The target was muconolactone Delta-isomerase.

Target sequence: MALFHVRMDVAIPRDLDPKVRDETIAKEKAYSQELQRSGKWPEIWRIVGQYSNISIFDVESADELHEILWNLPLFPYMNIEIMPLTKHGSDVK

Starting nanobody, numbered sequentially along the chain: QVQLVETGGGLVQPGGSLRLSCTASGFEYRPFLWTWYRQAPGKQRELVAVIIIIGGSTNYTDSVRGRFTISRDNTKNMVYLQMNSLKPEDTAVYYCNVGNSPSWGQGTQVTVSS

Predicted structure:
Amino acid sequence: MALFHVRMDVAIPRDLDPKVRDETIAKEKAYSQELQRSGKWPEIWRIVGQYSNISIFDVESADELHEILWNLPLFPYMNIEIMPLTKHGSDVK
Amino acid sequence: QVQLVETGGGLVQPGGSLRLSCTASGFEYRPFLWTWYRQAPGKQRELVAVIIIIGGSTNYTDSVRGRFTISRDNTKNMVYLQMNSLKPEDTAVYYCNVGNSPSWGQGTQVTVSS
Repeated sequence: MALFHVRMDVAIPRDLDPKVRDETIAKEKAYSQELQRSGKWPEIWRIVGQYSNISIFDVESADELHEILWNLPLFPYMNIEIMPLTKHGSDVK
Repeated sequence: QVQLVETGGGLVQPGGSLRLSCTASGFEYRPFLWTWYRQAPGKQRELVAVIIIIGGSTNYTDSVRGRFTISRDNTKNMVYLQMNSLKPEDTAVYYCNVGNSPSWGQGTQVTVSS
């Protein structure tokens, strides 16, 4: 188990063919939902007012996280920031 | 540089079936998302089917839903497109792709004609 906080900021070019844009967004949604259902992507939150999210990934390694992010259909249009996490000593769980 | 090889195309009559195959190599990171596209003469390349490897979820463009099935070989880096009840409007060059790779294979021609 390795936890990562990931911020993704998405900037799709305004002049991208609308058909290509819509197809890519549909692929992204299906992909992210599959990873969420698998337990590898337990949290995704809209950053209010931005085409951006804050996410928590629960994966085996940094290598696995990298594979997941690299395969995002919207990856070419993303700025991604990653912060590794671990359990806090004050955690009551 | 990802290498993609599509096979299995051919000439069939309306109502017929074909099974396309795609192999991928040269990827640095294992692909989790495989896609079939097609391009008819004079038209833009369009998405046909998607499979996401982790859970096996599939998605299809409306015009092929119920007729085409995307699947994968669990023991190889291969995916298939089973095409049933083929129609003349399915005539196109079919391409596969992995992830967000900018690389394309030569494709495989599917022609549905009486």

All structures and effects on binding described here were computational predictions, not measurements.

## Variant 1: position 50

Mutating the binder's Val50 to Asp, in CDR2, lowered predicted affinity relative to the starting design. Neither sequence could be placed reliably on the target, so no particular contact accounted for the decline. The starting design remained the parent.

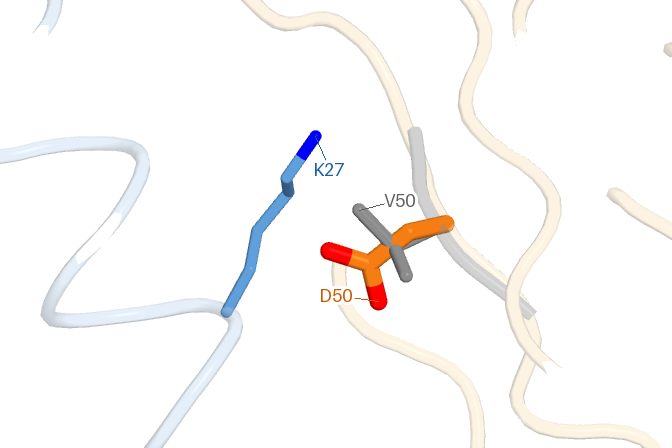
Val50 to Asp near target Lys27, with the old side chain in gray, the new one in orange and target residues in blue. These views use one predicted model apiece and draw its polar contacts as dashes; a bond that most other predictions lack is treated as absent in the text.

## Variant 2: position 33

Leu33 to Ile, in CDR1, gave a much better predicted binder. The nanobody now adopted a well-defined binding mode, with Ile33 resting against the target's Tyr31 and Pro73. Isoleucine is as hydrophobic as leucine but branches closer to the backbone, and that shape may have suited these two rings better. This variant became the parent.

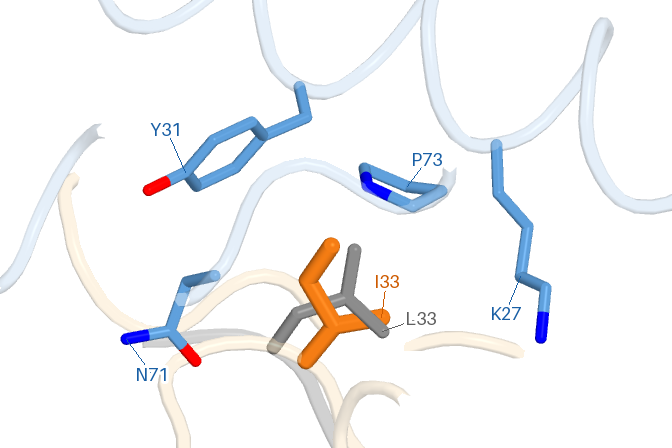
Leu33 to Ile, with target Lys27, Tyr31, Asn71 and Pro73.

## Variant 3: positions 29 and 52

The next variant combined Tyr29 to Asn in CDR1 with Ile52 to Glu in CDR2, and was predicted to be strongly destabilizing for binding. Tyr29 had lain against the target's His66 and Trp70 and hydrogen-bonded to the histidine, while Ile52 had covered target Ala30, Tyr31 and Glu34. The variant had no dependable placement. Losing an aromatic ring or bringing a negative charge near Glu34 could each have been responsible. The parent was kept.

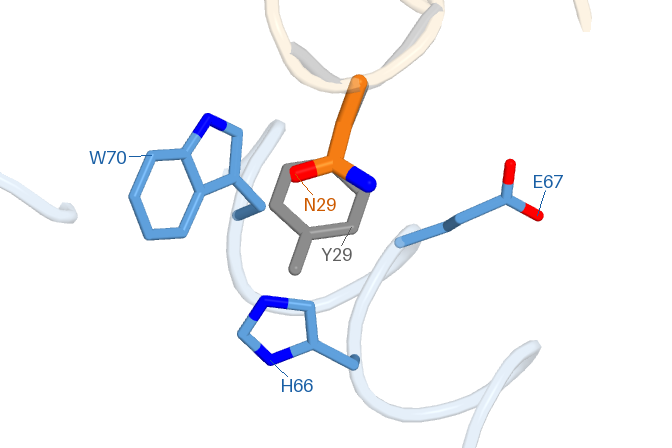
Tyr29 to Asn, with the variant overlaid on the parent's pose beside target His66, Glu67 and Trp70.

## Variant 4: positions 28 and 52

The computed effect of Glu28 to Pro, in CDR1, together with Ile52 to Val was detrimental. Pro28 settled against target Trp70, which the glutamate had only grazed, and Val52 kept the isoleucine's partners. Elsewhere, the binder's Ile33 traded target Pro73 for Lys27, and its Arg45 lost a backbone hydrogen bond to target Lys19. These mixed shifts offered no clear explanation, and neither mutation was retained.

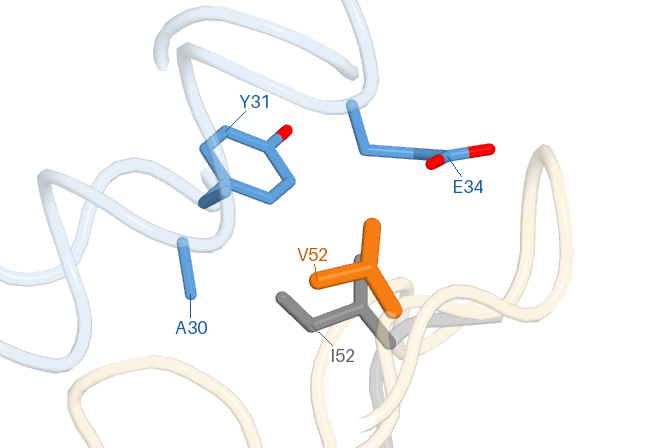
Ile52 to Val, with target Ala30, Tyr31 and Glu34.

## Variant 5: position 55

Predicted affinity fell sharply after Gly55 to Ile, in CDR2. The glycine had made a backbone hydrogen bond to target Glu34, whereas the variant could not be positioned with confidence. A bulky residue branched at its beta carbon restricts the backbone, and it may have prevented the loop from curving around Glu34. The parent stayed.

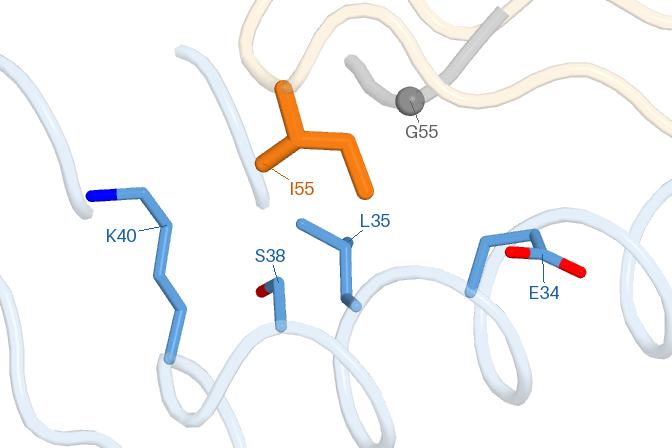
Gly55 to Ile, with target Glu34, Leu35, Ser38 and Lys40.

## Variant 6: positions 50 and 52

Val50 to Tyr with Ile52 to Thr made a worse binder in the prediction. Tyr50 kept the valine's contact with target Lys27 and also reached Ala30. The smaller, polar Thr52, however, left target Ala30 and Tyr31 and only brushed Glu34, and the binder's Gly56 lost its backbone hydrogen bond to Glu34. Poorer nonpolar coverage of this helix was a plausible cause, though the two mutations were not separated. Both were dropped.

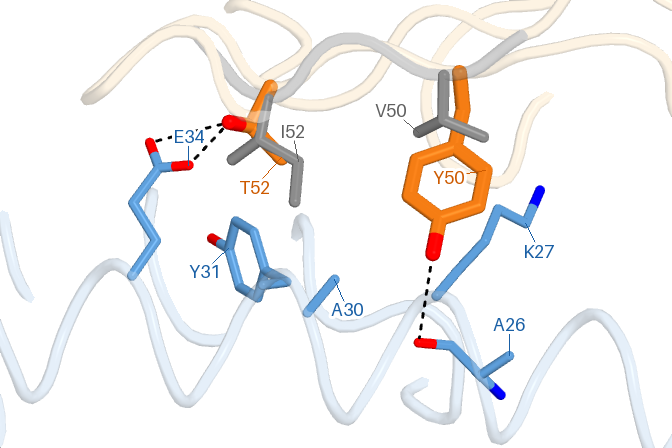
Ile52 to Thr and Val50 to Tyr, with target Lys27, Ala30, Tyr31 and Glu34.

## Variant 7: position 52

This variant carried Ile52 to Val alone, and the computed verdict was destabilizing. Valine, one carbon smaller, still touched target Ala30, Tyr31 and Glu34. The binder's Ser57 lost a backbone hydrogen bond to Glu34, while its Leu47 gained one to target Glu23. A small repositioning may have been unfavorable in this parent, but the contacts did not settle the matter. Ile52 was kept.

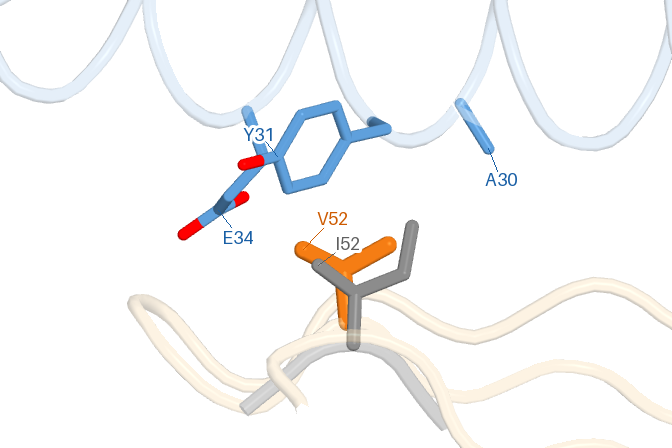
Ile52 to Val, with target Ala30, Tyr31 and Glu34.

## Variant 8: positions 32 and 55

The predicted effect of Phe32 to Leu, in CDR1, with Gly55 to Lys was highly beneficial. Leu32 preserved the phenylalanine's contacts with target Tyr31, Glu67, Ile68 and Asn71, including the backbone hydrogen bond to Asn71. Lys55 kept the backbone bond to target Glu34 and laid its side chain along Glu34, Arg37 and Ser38.

Unlike isoleucine, lysine is unbranched and flexible, so it may have added contact area without straining the loop. The binder's Leu47 also gained contacts with target Glu23 and Lys27. The credit could not be divided between the mutations, and both entered the new parent.

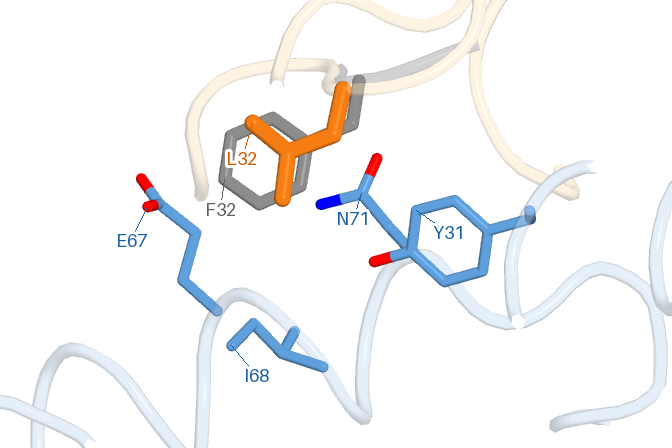
Phe32 to Leu, with target Tyr31, Glu67, Ile68 and Asn71.

## Variant 9: positions 30 and 54

Relative to this new parent, Arg30 to Tyr in CDR1 with Ile54 to Leu in CDR2 greatly decreased modelled affinity. Arg30 had formed a salt bridge with target Glu67; the uncharged tyrosine kept only the backbone hydrogen bond to Asn71. Leu54 reproduced the isoleucine's contacts with target Glu34 and Leu35, although the neighboring Lys55 slipped off target Arg37. The lost charge pair was a likely contributor, but was not tested alone. The parent was unchanged.

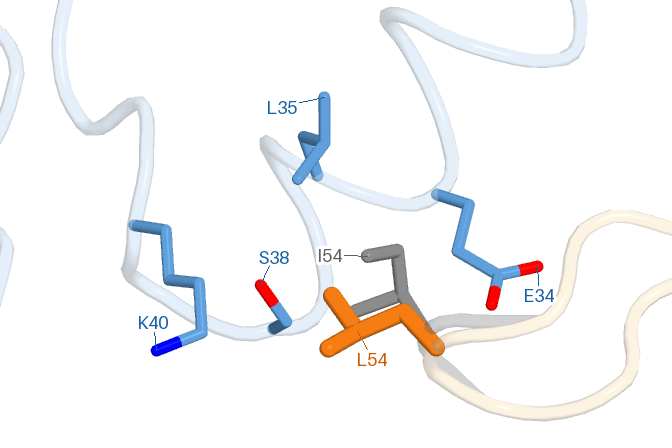
Ile54 to Leu, with target Glu34, Leu35, Ser38 and Lys40.

## Variant 10: positions 55 and 57

Lys55 to Asn with Ser57 to Arg, both in CDR2, produced a far weaker predicted binder. Asn55 hydrogen-bonded to target Glu34 but no longer reached Arg37 or Ser38. Arg57 replaced the serine's hydrogen bonds to Glu34 with a salt bridge, which also brought it near the target's positive Arg37. The binder's Ile54 lost its backbone bond to Glu34. Repulsion and a disrupted hydrogen-bond network probably outweighed the new charge pair, and the variant was discarded.

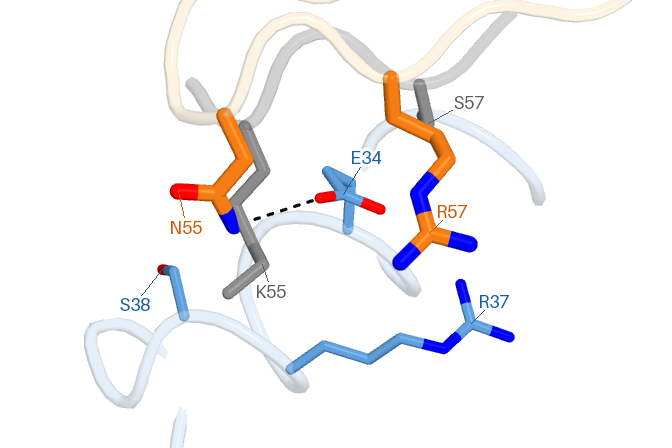
Lys55 to Asn and Ser57 to Arg, with target Glu34, Arg37 and Ser38.

## Variant 11: positions 30 and 54

Here the mutations were Arg30 to Lys and Ile54 to Arg, and the prediction was severe destabilization of binding. Although still positive, Lys30 did not keep the salt bridge to target Glu67, perhaps because lysine is shorter and lacks arginine's broad charged tip. Arg54 paired with target Glu64 but gave up the isoleucine's hold on Glu34 and Leu35. Neither mutation was carried forward.

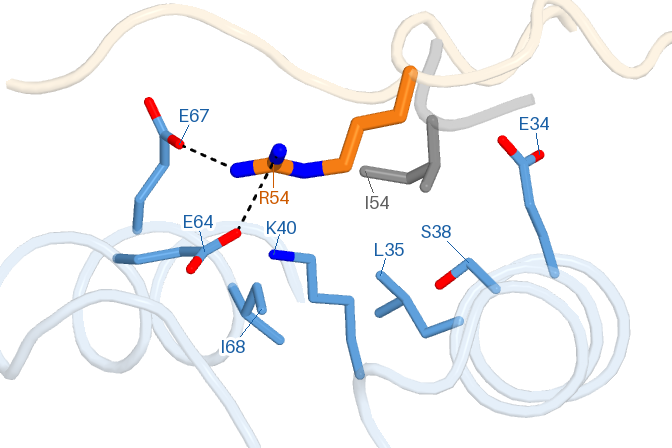
Ile54 to Arg, with target Glu34, Leu35 and Glu64 among the surrounding residues.

## Variant 12: positions 30 and 56

Arg30 to Gly with Gly56 to Leu, in CDR2, had a very detrimental effect on computed affinity. Gly30 made backbone hydrogen bonds to target Glu67 and Asn71, but had no side chain for the salt bridge. Leu56 kept the glycine's backbone bond to target Glu34 and gained nothing from its extra bulk. The missing arginine was again a suspect, as was reduced loop flexibility at position 56. The parent stood.

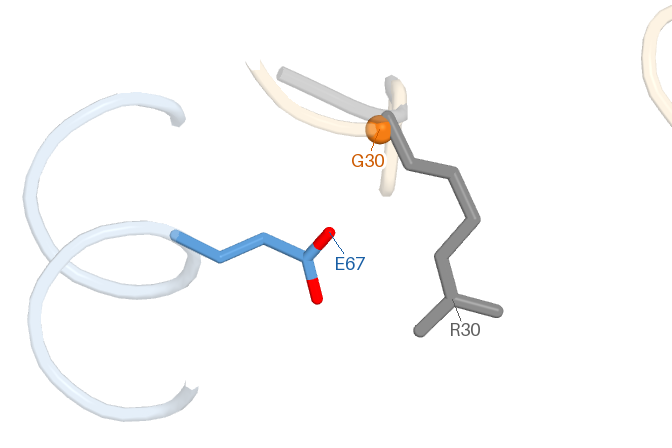
Arg30 to Gly, with target Glu67.

## Variant 13: positions 54 and 57

Predicted affinity dropped steeply with Ile54 to Leu and Ser57 to Thr. Leu54 kept the contacts with target Glu34 and Leu35 and added Lys40, and Thr57 hydrogen-bonded to Glu34 as serine had. The binder's Lys55 lost touch with target Arg37, as in variant 9, which also carried Leu54. That hinted at a loop sensitive to side-chain shape, but so little change hardly explained so large a decline. Both mutations were set aside.

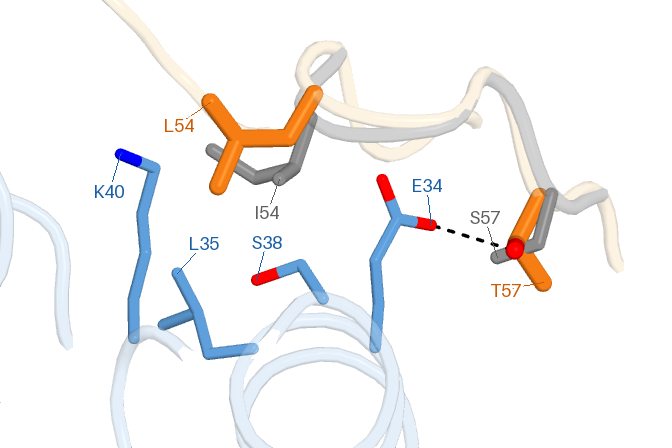
Ile54 to Leu and Ser57 to Thr, with target Glu34, Leu35, Ser38 and Lys40.

## Variant 14: positions 55 and 100

Lys55 to His with Asn100 to Glu, in CDR3, yielded a much poorer predicted binder. His55 stayed on target Glu34 and Ser38 but fell short of Arg37. Asn100 had hydrogen-bonded to the backbone of target Trp70 and Leu72 while touching Pro73 and Pro76. Glu100 retained only Pro73 and formed a salt bridge with target Lys27. Asparagine's amide can donate hydrogen bonds to backbone carbonyls and a charged carboxylate cannot, which may explain part of the loss. The parent was kept.

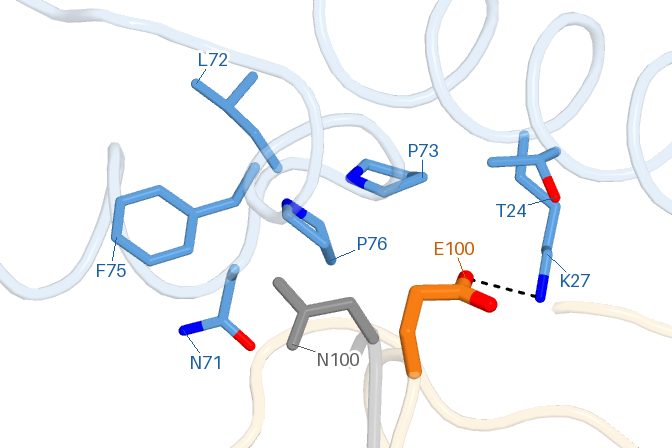
Asn100 to Glu, with target Lys27, Leu72, Pro73 and Pro76 among the nearby residues.

## Variant 15: positions 28 and 52

Glu28 to Pro and Ile52 to Val, now applied to the parent carrying Leu32 and Lys55, were predicted to stabilize binding. Pro28 again turned a glancing contact with target Trp70 into a closer one, and Val52 touched target Tyr31 and Glu34 but not Ala30. The binder's Phe27 and Tyr29 gained contacts with target Asn71 and Glu67, respectively, while its Ile33 moved from target Pro73 to Lys27.

Proline's rigid ring suits an aromatic face and may have steadied CDR1. Yet the same pair had been unfavorable in variant 4, so its value evidently depended on the surrounding sequence. This variant became the parent.

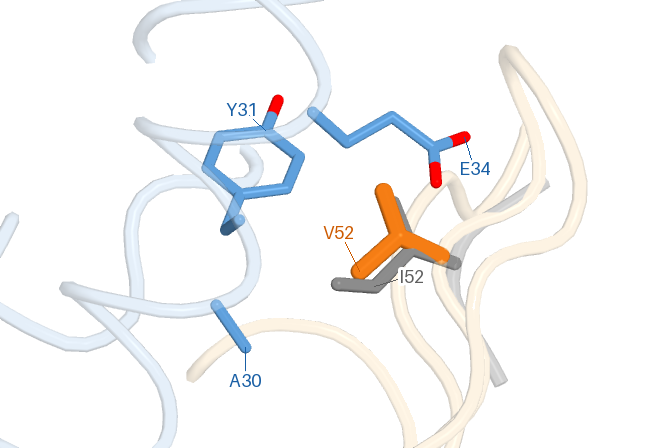
Ile52 to Val, with target Ala30, Tyr31 and Glu34.

## Variant 16: positions 55 and 57

On the updated parent, the expected effect of Lys55 to Asn with Ser57 to Arg was detrimental. Asn55 held target Glu34 but lost Arg37 and Ser38. Arg57 gave up the serine's hydrogen bonds and again sat close to target Arg37, this time without a salt bridge to Glu34. The binder's Ile54 and Gly56 both lost their backbone bonds to Glu34, suggesting that the loop had loosened. The variant was not adopted.

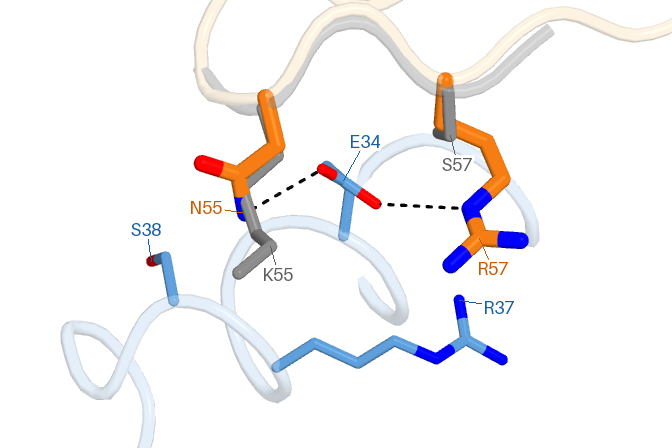
Lys55 to Asn and Ser57 to Arg, with target Glu34, Arg37 and Ser38.

## Variant 17: position 32

Leu32 to Asp caused a large decrease in predicted affinity. The leucine had nestled among target Tyr31, Glu67, Ile68 and Asn71; with aspartate, no credible binding mode emerged. Burying a carboxylate against nonpolar side chains, beside the negative Glu67, was probably too costly. Leu32 stayed.

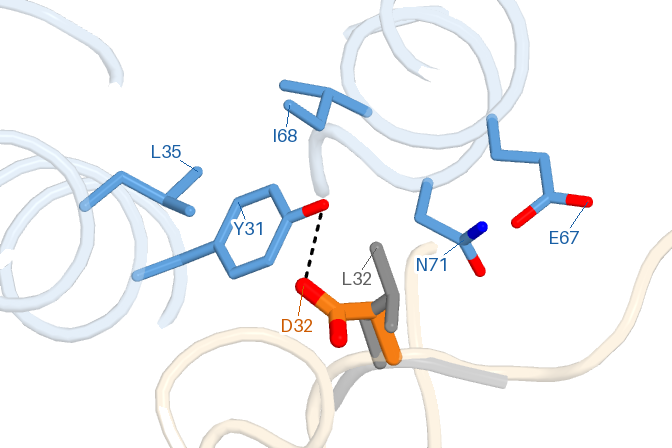
Leu32 to Asp, with target Tyr31, Leu35, Glu67, Ile68 and Asn71.

## Variant 18: positions 32 and 57

Leu32 to Phe with Ser57 to Leu gave a considerably worse binder by prediction. The placement became uncertain, so neither new side chain had contacts that could be trusted. Phenylalanine had occupied Leu32's site in earlier parents, whereas Leu57 lacked the hydroxyl that had bonded to target Glu34. Position 57 was therefore the likelier cause, although Phe32 might have fitted this parent less well. The parent was retained.

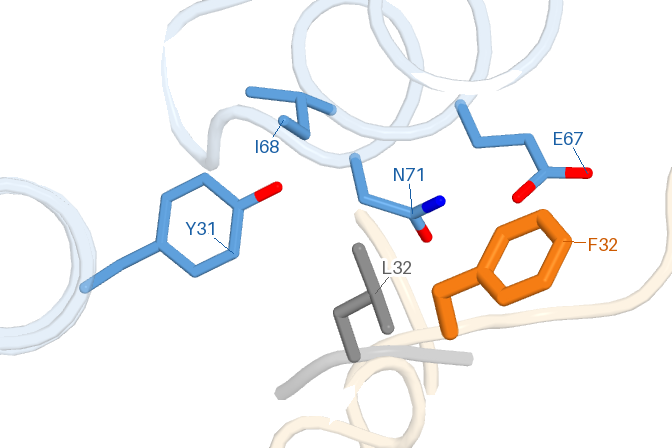
Leu32 to Phe, with target Tyr31, Glu67, Ile68 and Asn71.

## Variant 19: positions 54 and 57

This variant paired Ile54 to Tyr with Ser57 to Asn and was computed to destabilize binding greatly. Tyr54 kept the isoleucine's contacts, extended to target Ser38 and Lys40, and hydrogen-bonded to Glu64. Asn57 preserved the hydrogen bonding to target Glu34 and pressed against it. The contacts did not explain the result, which showed that a more extensive interface need not be predicted to bind better. Neither mutation was kept.

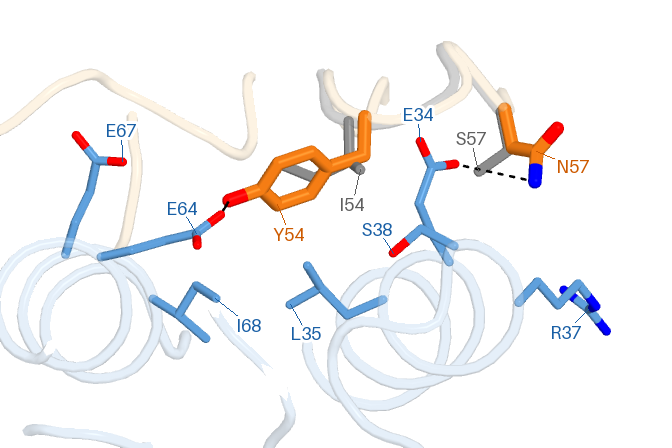
Ile54 to Tyr and Ser57 to Asn, with target Glu34, Leu35, Ser38 and Glu64 among the surrounding residues.

## The resulting design and the target's preferences

The best design was variant 15, which carried Glu28 to Pro, Phe32 to Leu, Leu33 to Ile, Ile52 to Val and Gly55 to Lys. It had a confidently modelled interface and was predicted to bind far better than the start.

Final sequence: QVQLVETGGGLVQPGGSLRLSCTASGFPYRPLIWTWYRQAPGKQRELVAVIVIIKGSTNYTDSVRGRFTISRDNTKNMVYLQMNSLKPEDTAVYYCNVGNSPSWGQGTQVTVSS

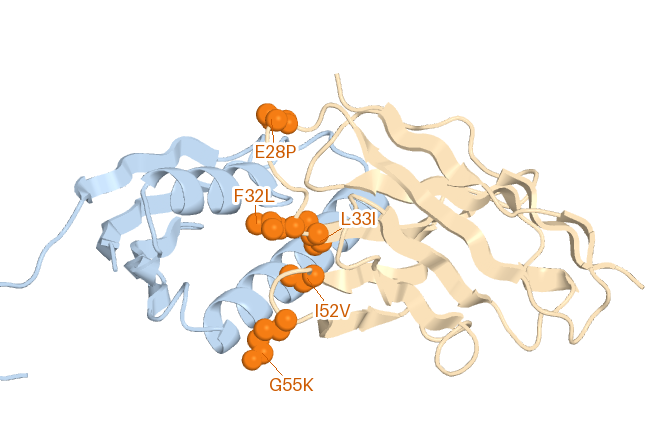
The final complex, with the target in pale blue, the binder in pale orange and the side chains that differ from the start as orange spheres.

In CDR1, the predictions favored isoleucine at position 33, against target Tyr31, and a hydrophobic residue such as leucine at 32, between target Tyr31 and Ile68. The best design also placed Pro28 and the aromatic Tyr29 on target Trp70, and paired Arg30 with target Glu67. Every variant that replaced this arginine fared much worse, though each carried a second mutation.

In CDR2, the favored arrangement surrounded target Glu34 with backbone hydrogen bonds from binder positions 54 to 57. It used isoleucine at 54, a long, flexible lysine at 55, glycine at 56 and a small hydroxyl-bearing serine at 57. Position 52 suited a nonpolar residue, with the choice of isoleucine or valine depending on the rest of the sequence. In CDR3, the neutral amide of Asn100 engaged the target's backbone, while the framework residues Tyr37, Gln44 and Leu47 supported the interface at target Asp17, Lys19, Glu23 and Lys27.

The predictions argued against aspartate at binder position 32 and isoleucine at 55. Less directly, from paired mutations, they disfavored polar or charged residues at 52, larger residues at 57 (including arginine near target Arg37), and new salt bridges gained at the expense of existing hydrogen bonds and nonpolar contacts.